Designing an antibody Fv against an Entomomonas cupin domain

A site that mixes exposed strand backbone, hydrophobic patches and charges of both signs poses an awkward problem: a binder has to cover the greasy parts while compensating the polar groups it takes out of water. Here the site belongs to a quercetin 2,3-dioxygenase C-terminal cupin domain-containing protein from Entomomonas.

Target sequence: MNHKQISIRGCILCIGNGVEDDTFTNPNKNVGEINHYIFPILGSGSVSNGQKSLLLEEGKLTDLTAFVGNEINYQVAKESEWVAFNSLLERTMNVQIITETPTNLYKNDLEETIFVALKGEVTINEKSLLPFKSGRLFKSNKATIILNENSILAAITFKE

Starting Fv: VH: EVQLVESGGDLVKPGGSLKLSCAASRFSFSRSYTSWVRQTPDKRLEWVATINSKDGSTYYPDSVKGRFTISRDNAKNTLYLQMSSLRSEDTAMYYCARTNSFAELYWGQGTSVTVSS VL: DVVMTQTPLSLPVSLGDQASISCRSSQSVVSSGYMVVTHWYLQKPGQSPKVLMYKDEVDNSGVSDRFSGSGSGTDFTLKISRVEAEDLGVYFCSQESIIWITFGAGTKLELK

The two are predicted to dock like this:
Amino acid sequence: MNHKQISIRGCILCIGNGVEDDTFTNPNKNVGEINHYIFPILGSGSVSNGQKSLLLEEGKLTDLTAFVGNEINYQVAKESEWVAFNSLLERTMNVQIITETPTNLYKNDLEETIFVALKGEVTINEKSLLPFKSGRLFKSNKATIILNENSILAAITFKE
Amino acid sequence: EVQLVESGGDLVKPGGSLKLSCAASRFSFSRSYTSWVRQTPDKRLEWVATINSKDGSTYYPDSVKGRFTISRDNAKNTLYLQMSSLRSEDTAMYYCARTNSFAELYWGQGTSVTVSS
Amino acid sequence: DVVMTQTPLSLPVSLGDQASISCRSSQSVVSSGYMVVTHWYLQKPGQSPKVLMYKDEVDNSGVSDRFSGSGSGTDFTLKISRVEAEDLGVYFCSQESIIWITFGAGTKLELK
């Protein structure tokens, strides 16, 4: 399995390119229950823990909370690309995937937002994010979000 | 606003003991990782202890392991550092710090410890 | 046993200059199932250290526009586009897990 782990504020991204059979382990075993998400940027696959399996669809964020444990087996098509999202601390993580430039300003009055470009270049308040670079928007601040063609952005928030 | 206030720093002789305290306002230690970090006279920063206040697990570097003990009193919302077998190398400003929701350290004001004859 | 090497140790500047501070870790590590994060801290004279920014995170709110971080793997850089008097002090990089912390030796940003 070809994969890379990147820490961003409050979250660990596990980024991979597809091979035959892959094993994926939650790197924060001591944080208790955490939200897990996986997003296939390109290609499809499945995940299992030996008792349950889920099919993964390209372009669809999938909640893996039912699979939270020591090991999750992830099987993907050759040359696929994917991102798994894991929380660093015990808290509820929400991930919103944005694939088109929004018509309205982005704002969150309840929580700070961590932005991560997953594919292509995304501009937020005139600052560029390249793939797997992150930005921070403080609570109640407004953001103009512009996605270049074929770009994907994740907006990550943590509920207190 | 979260505030962390350290106290108990003093002048002590080598081989002596000292207990530092850190009082918190506007947050609870009981659900967080909190740490002691010291700054030596040459201005270098050194981590000395961490406690997971929820389950009581503690962590230390080799330089202080066996000599320092981090603890907390959740009812008093207070973090402690019990230091024993003090050496001149332990002379430093001792800071209490907490990990926030974004894994950042928030630092107190510090309390000064001098180990000298 | 991660060692953070910070350069330069002293950086004399004039107000309005650009400044660049580098930090290198001896290894890129996941320790005991914990992922390592990198921060920059600023300690102004007479004050405790305060978190400045997380690694190369962009400030989309525009509060800290003069500061930017870059780097990957073991090499990290903090840049200040126009130094102001309030920026003077000692800058520390760190690598942190939830349970352990390692700091660079510090870079003193001071007037020429």

All structures and binding outcomes here are computed, not measured. Numbering is sequential along each chain; binder residues are marked VH or VL, and unmarked residues are the target's. Each variant is built on and compared with the best design so far, the reference.

The first variant pairs VH Ala103Gly with VL Asn60Thr. The alanine grazes Leu89, while the asparagine hydrogen-bonds to the backbone of Ile124 and Arg136. It comes out far behind in the prediction, with no reliable pose to explain why.

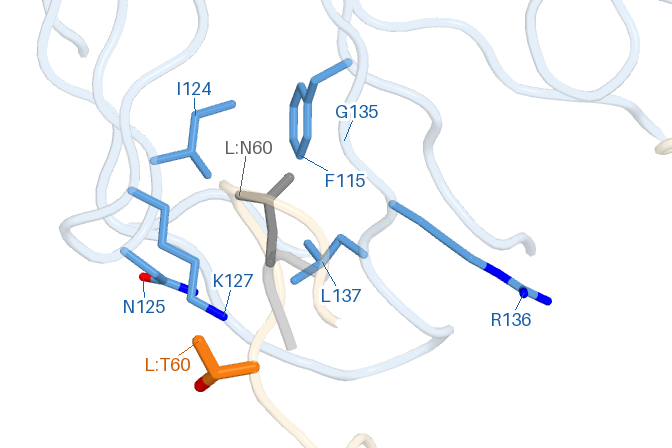
VL Asn60Thr overlaid on the reference pose near Ile124 and Arg136, with the old side chain gray, the new orange and target residues blue. These views use one predicted model apiece and draw its polar contacts as dashes; the text follows the consensus of the predictions, so the two can differ.

VL Gly33His and VL Glu57Asn replace a glycine that brushes Pro27 through Lys29 and a glutamate salt-bridged to Arg9. They are predicted to impair binding severely. No convincing complex emerges; losing the charge pair may contribute.

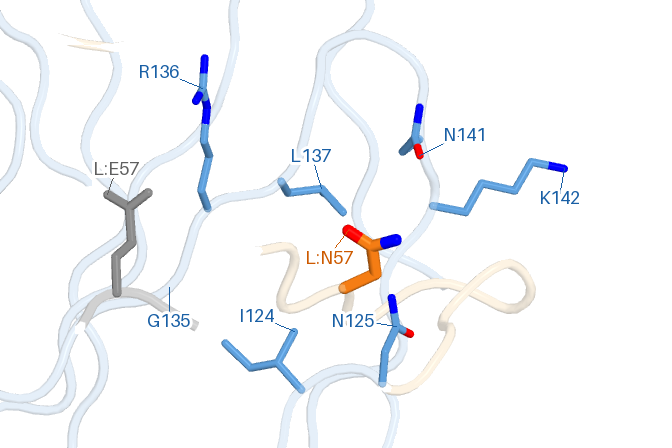
VL Glu57Asn overlaid on the reference pose near Gly135 and Arg136.

Next come VH Asn100Ser, VH Phe102Leu and VL Asp59Trp. The asparagine grazes Leu89, the phenylalanine lies against Arg9, Glu112, Ile114 and Phe158, and the aspartate's backbone bonds to Lys127. This variant falls behind in the prediction. Tryptophan reaches Phe115, Ile124 and Leu137, but leucine loses Ile114 and VL Glu57 leaves Gly135 and Arg136, so the bulky ring may be displacing its neighbours.

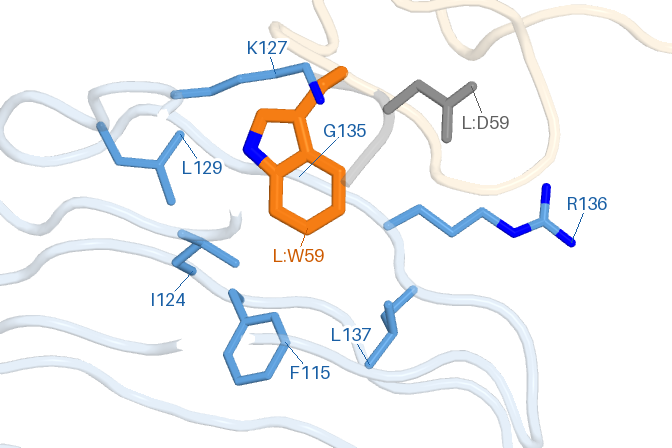
VL Asp59Trp with Phe115, Ile124 and Leu137.

VL Tyr34Ser and VL Asp56Tyr alter a hydrogen-bond partner of Asn30 and a salt-bridge partner of Lys133. Predicted binding is greatly impaired. The pose is uncertain, and either lost interaction could matter.

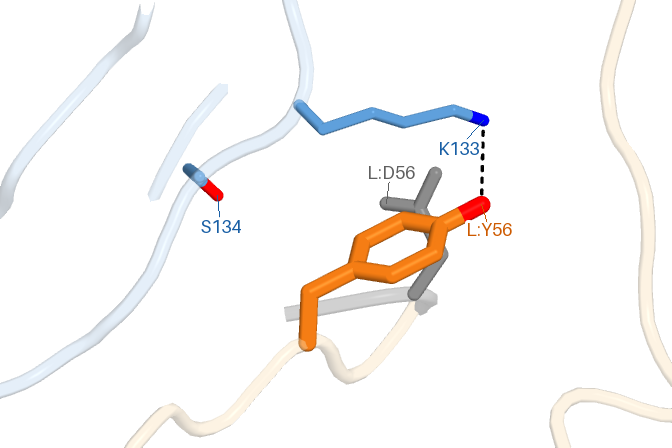
VL Asp56Tyr beside Lys133 and Ser134.

VL Tyr34His changes the same tyrosine, alongside VL Ser61Arg at a serine hydrogen-bonded to Asn141 and the Phe138 backbone. The prediction puts this pair far behind, without a dependable pose. Arginine may be too large for the serine's niche.

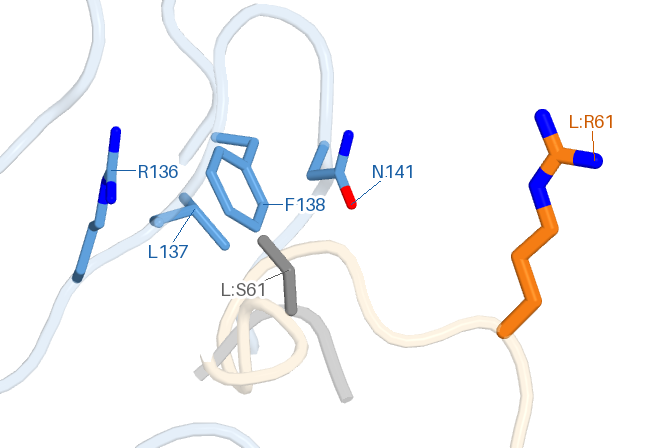
VL Ser61Arg overlaid on the reference pose near Phe138 and Asn141.

VH Ser101Thr, VH Glu104Ile and VL Tyr34Pro replace, respectively, a hydrogen-bond partner of Arg91, an acid bridging Arg9 and Arg136, and the ring against Asn30. Together they are predicted to impair binding greatly. No clear pose results; depriving both arginines of a counter-charge is one plausible cost.

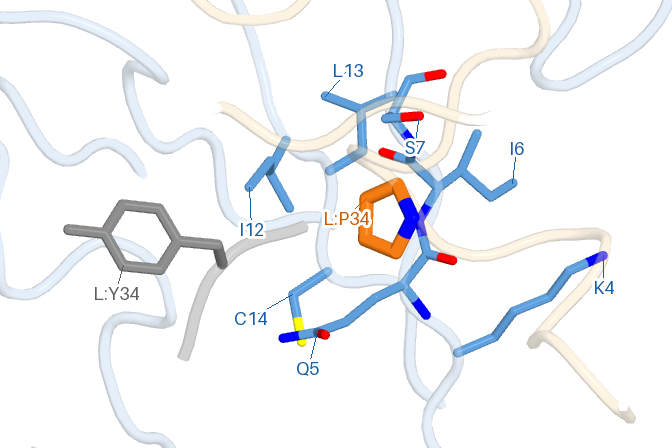
VL Tyr34Pro overlaid on the reference pose near Gln5, Ser7 and Ile12.

VH Phe102Leu returns with VL Met35Phe and VL Asn60Phe. The methionine rests on Ile12, and the asparagine bonds to backbone at Ile124 and Arg136. This variant comes out ahead in the prediction and becomes the reference. VL Phe60 keeps its main-chain hydrogen bonds while adding Phe115, Lys127 and Leu129 to its packing, and VL Phe35 extends to Gln5 and Pro27. Since VH Leu102 loses contacts, the gain probably reflects hydrophobic burial by VL, though no replacement is isolated.

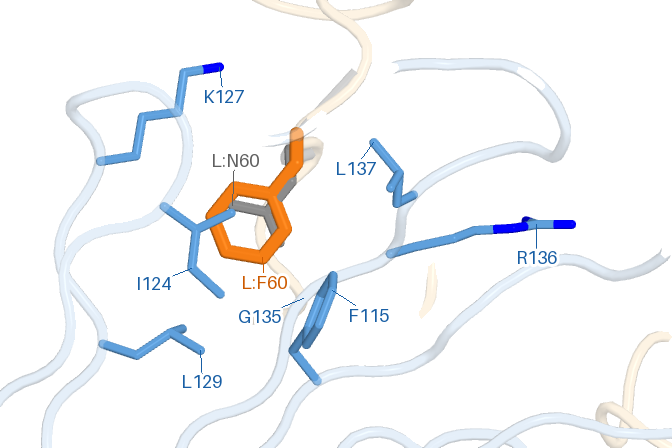
VL Asn60Phe among Phe115, Ile124 and Leu129.

VH Arg31Lys changes a residue skimming Glu90, and VL Phe35Leu replaces the new ring on Gln5, Ile12 and Pro27. The pair is predicted to impair binding. Lysine stays peripheral and leucine retains only Ile12, suggesting that the lost packing matters.

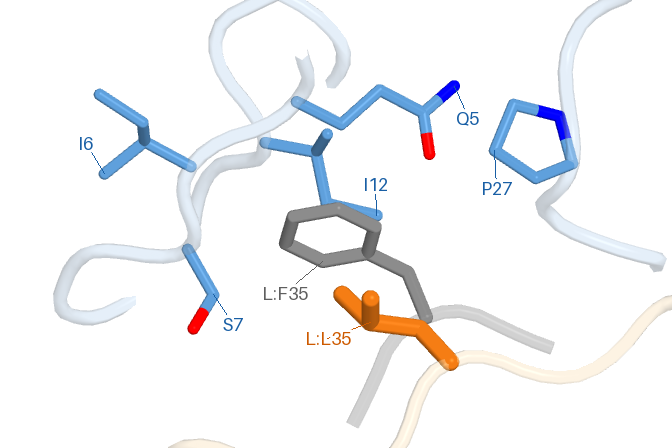
VL Phe35Leu with Gln5, Ile12 and Pro27.

VL Val29Ile, at a position without lasting target contact, accompanies VL Glu57Arg, at the acid lying against Arg9 and Arg136. The variant trails far behind in the prediction. There is no trustworthy pose, but repulsion among arginines is a likely cause.

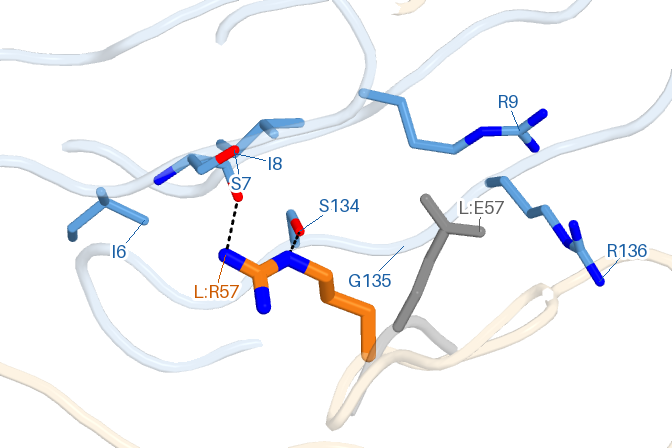
VL Glu57Arg near Arg9 and Arg136.

Another variant combines VH Asn100Leu, VL Tyr54Arg and VL Ser61Leu. The asparagine grazes Leu89, the tyrosine hydrogen-bonds to Ser7 and Ile8, and the serine to Phe138. Modelled binding suffers badly, and the pose is unresolved. Positive charge near Arg9 or the loss of the serine hydroxyl could be responsible.

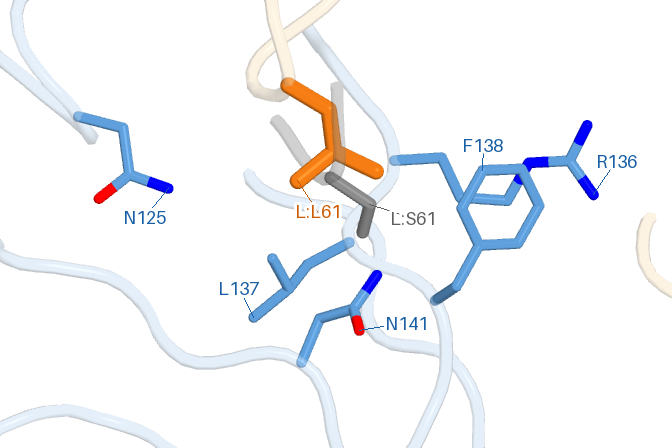
VL Ser61Leu beside Phe138 and Asn141.

VH Tyr33Arg and VH Ser101Pro replace a tyrosine lightly touching Asn30, Val31 and Leu89 and a serine now bonded to Glu160. They are predicted to improve binding, and both carry forward. Proline nestles against Arg91, Phe158, Lys159 and Glu160. The arginine remains marginal, although VH Ser53 and VH Lys54 gain hydrogen bonds to Glu90. Better packing by a stiffer CDR-H3 may explain the gain.

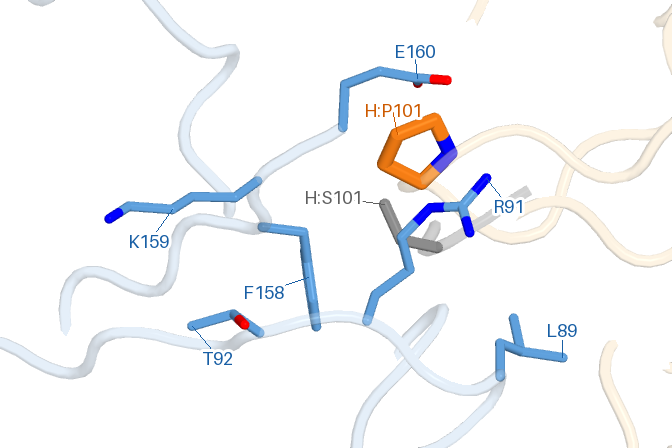
VH Ser101Pro with Arg91, Phe158 and Glu160.

VH Asn52Ile, VL Tyr54Ser and VL Phe60Leu follow. The asparagine skims Glu90, the tyrosine bonds to the Ser7 and Arg9 backbone, and the phenylalanine covers Phe115 and Ile124. The prediction is about level, so the reference stays. Isoleucine remains peripheral, serine keeps only Arg9 packing, and leucine covers much the same patch. Apparently neither ring is essential here.

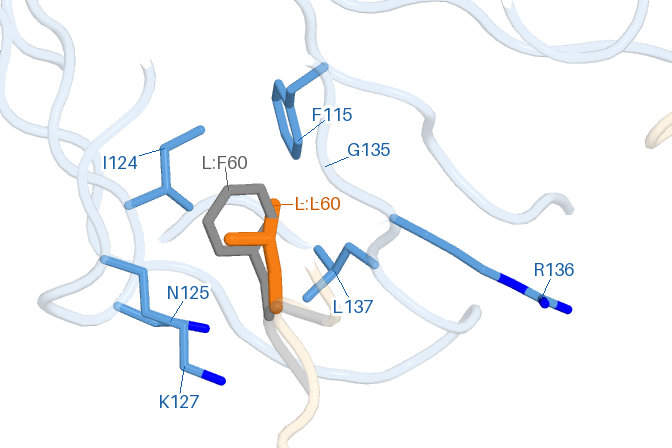
VL Phe60Leu among Phe115, Ile124 and Leu137.

VH Ser28Thr and VL Val37Asp change residues in glancing contact with Glu160 and Arg9, respectively. The pair comes out ahead in the prediction and enters the reference. Threonine stays marginal, whereas aspartate hydrogen-bonds to Ser7 and the backbone of Arg9 and Gly10. A carboxylate suits exposed backbone amides, making this the likelier contributor, though VH Arg31 also gains a salt bridge to Glu90.

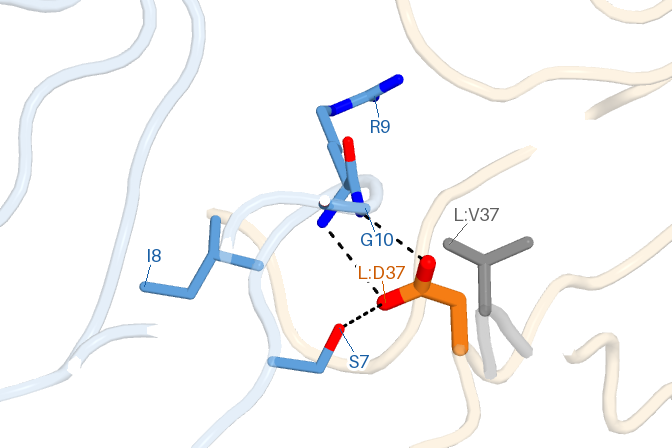
VL Val37Asp beside Ser7, Arg9 and Gly10.

VL Asp37Glu lengthens that acid, while VL Phe60Val shrinks the residue over Phe115 and Ile124. Predicted binding is essentially unchanged, and neither is kept. Glutamate makes the same hydrogen bonds and valine still reaches the hydrophobic patch, suggesting that chemical character matters more than size at both positions.

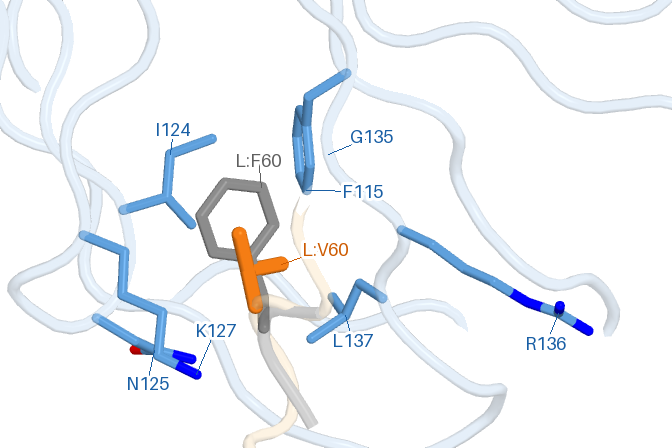
VL Phe60Val with Phe115, Ile124 and Leu137.

VH Arg31Lys, now at a salt bridge to Glu90, is paired with VL Phe35Pro, at the ring on Gln5 and Ile12. The prediction is roughly a tie, leaving the reference in place. The bridge disappears, but proline lies along Gln5, Ile6, Ser7 and Ile12 and VH Ser32 bonds to Glu160, perhaps compensating.

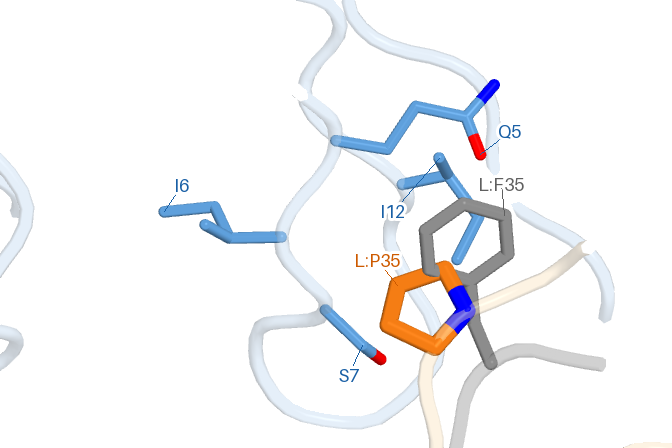
VL Phe35Pro with Gln5, Ile6, Ser7 and Ile12.

VH Pro101Glu, VL Phe35Asn and VL Asp37Ser replace the proline against Phe158 through Glu160, the ring on Gln5 and Ile12, and the acid bonded to Ser7, Arg9 and Gly10. They are predicted to impair binding sharply. Glutamate sits near the like-charged Glu160, asparagine loses Gln5, and serine makes no lasting contact. Each could contribute.

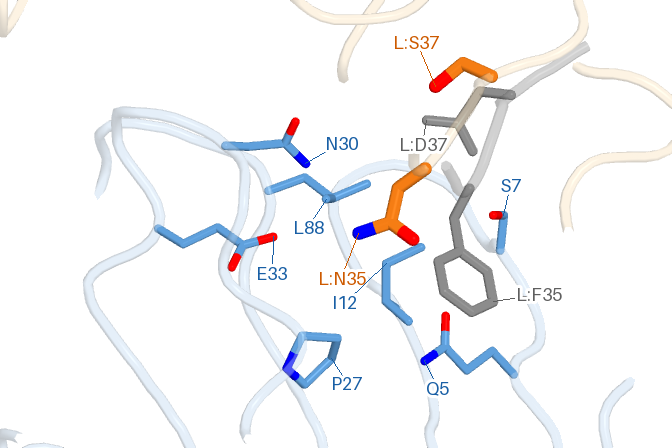
VL Phe35Asn and VL Asp37Ser with Gln5, Ser7 and Ile12.

VL Tyr54Trp and VL Glu57Arg change two partners of Arg9, one bonded to its backbone and one salt-bridged to its side chain. This variant lands far behind in the prediction. Tryptophan keeps the packing without the hydrogen bonds, and the new arginine sits close to Arg9 and Arg136. Since the variant with VL Ser54 tolerates losing those bonds, repulsion is the likelier explanation.

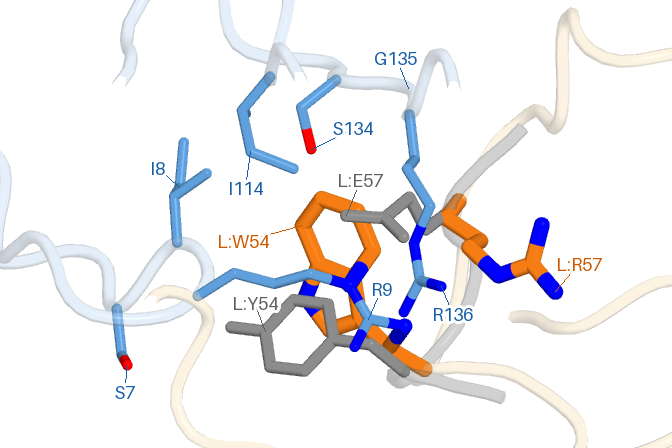
VL Glu57Arg and VL Tyr54Trp with Ile8, Arg9 and Arg136.

The best design carries VH Ser28Thr, VH Tyr33Arg, VH Ser101Pro, VH Phe102Leu, VL Met35Phe, VL Val37Asp and VL Asn60Phe. It comes out far ahead of the start in the prediction, with a confidently modelled interface.

Final Fv: VH: EVQLVESGGDLVKPGGSLKLSCAASRFTFSRSRTSWVRQTPDKRLEWVATINSKDGSTYYPDSVKGRFTISRDNAKNTLYLQMSSLRSEDTAMYYCARTNPLAELYWGQGTSVTVSS VL: DVVMTQTPLSLPVSLGDQASISCRSSQSVVSSGYFVDTHWYLQKPGQSPKVLMYKDEVDFSGVSDRFSGSGSGTDFTLKISRVEAEDLGVYFCSQESIIWITFGAGTKLELK

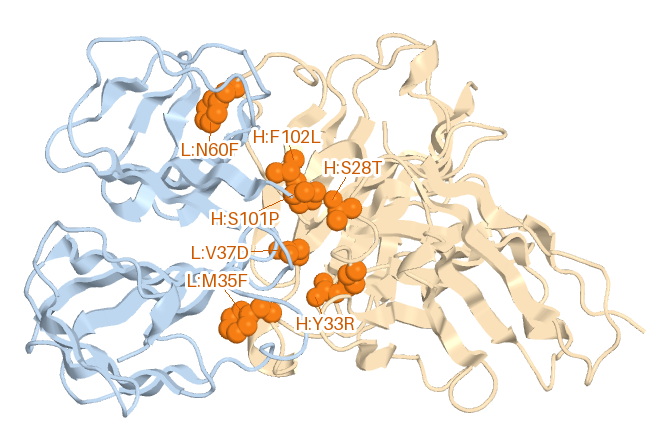
The whole final complex, with the target pale blue, the binder pale orange and side chains that differ from the start as orange spheres.

The predictions favor a binder that pairs its CDR-L2 backbone with Ser134 and Arg136 and places a hydrophobic side chain at VL 60, over Phe115 and Ile124; phenylalanine, leucine and valine all appear to serve. They favor acids at VL 57 and VH 104 for the Arg9 and Arg136 cluster, and aspartate or glutamate at VL 37 for Ser7 and the Arg9–Gly10 backbone. Nonpolar packing completes the interface, with proline at VH 101 and leucine at VH 102 against Phe158, and phenylalanine or proline at VL 35 reaching both Gln5 and Ile12.

The predictions disfavor like-charge encounters, notably arginine at VL 57 and glutamate at VH 101. They also argue for retaining VL Tyr34, VL Asp56 and the small VL Ser61, although every variant changes several residues, so these individual preferences remain inferences.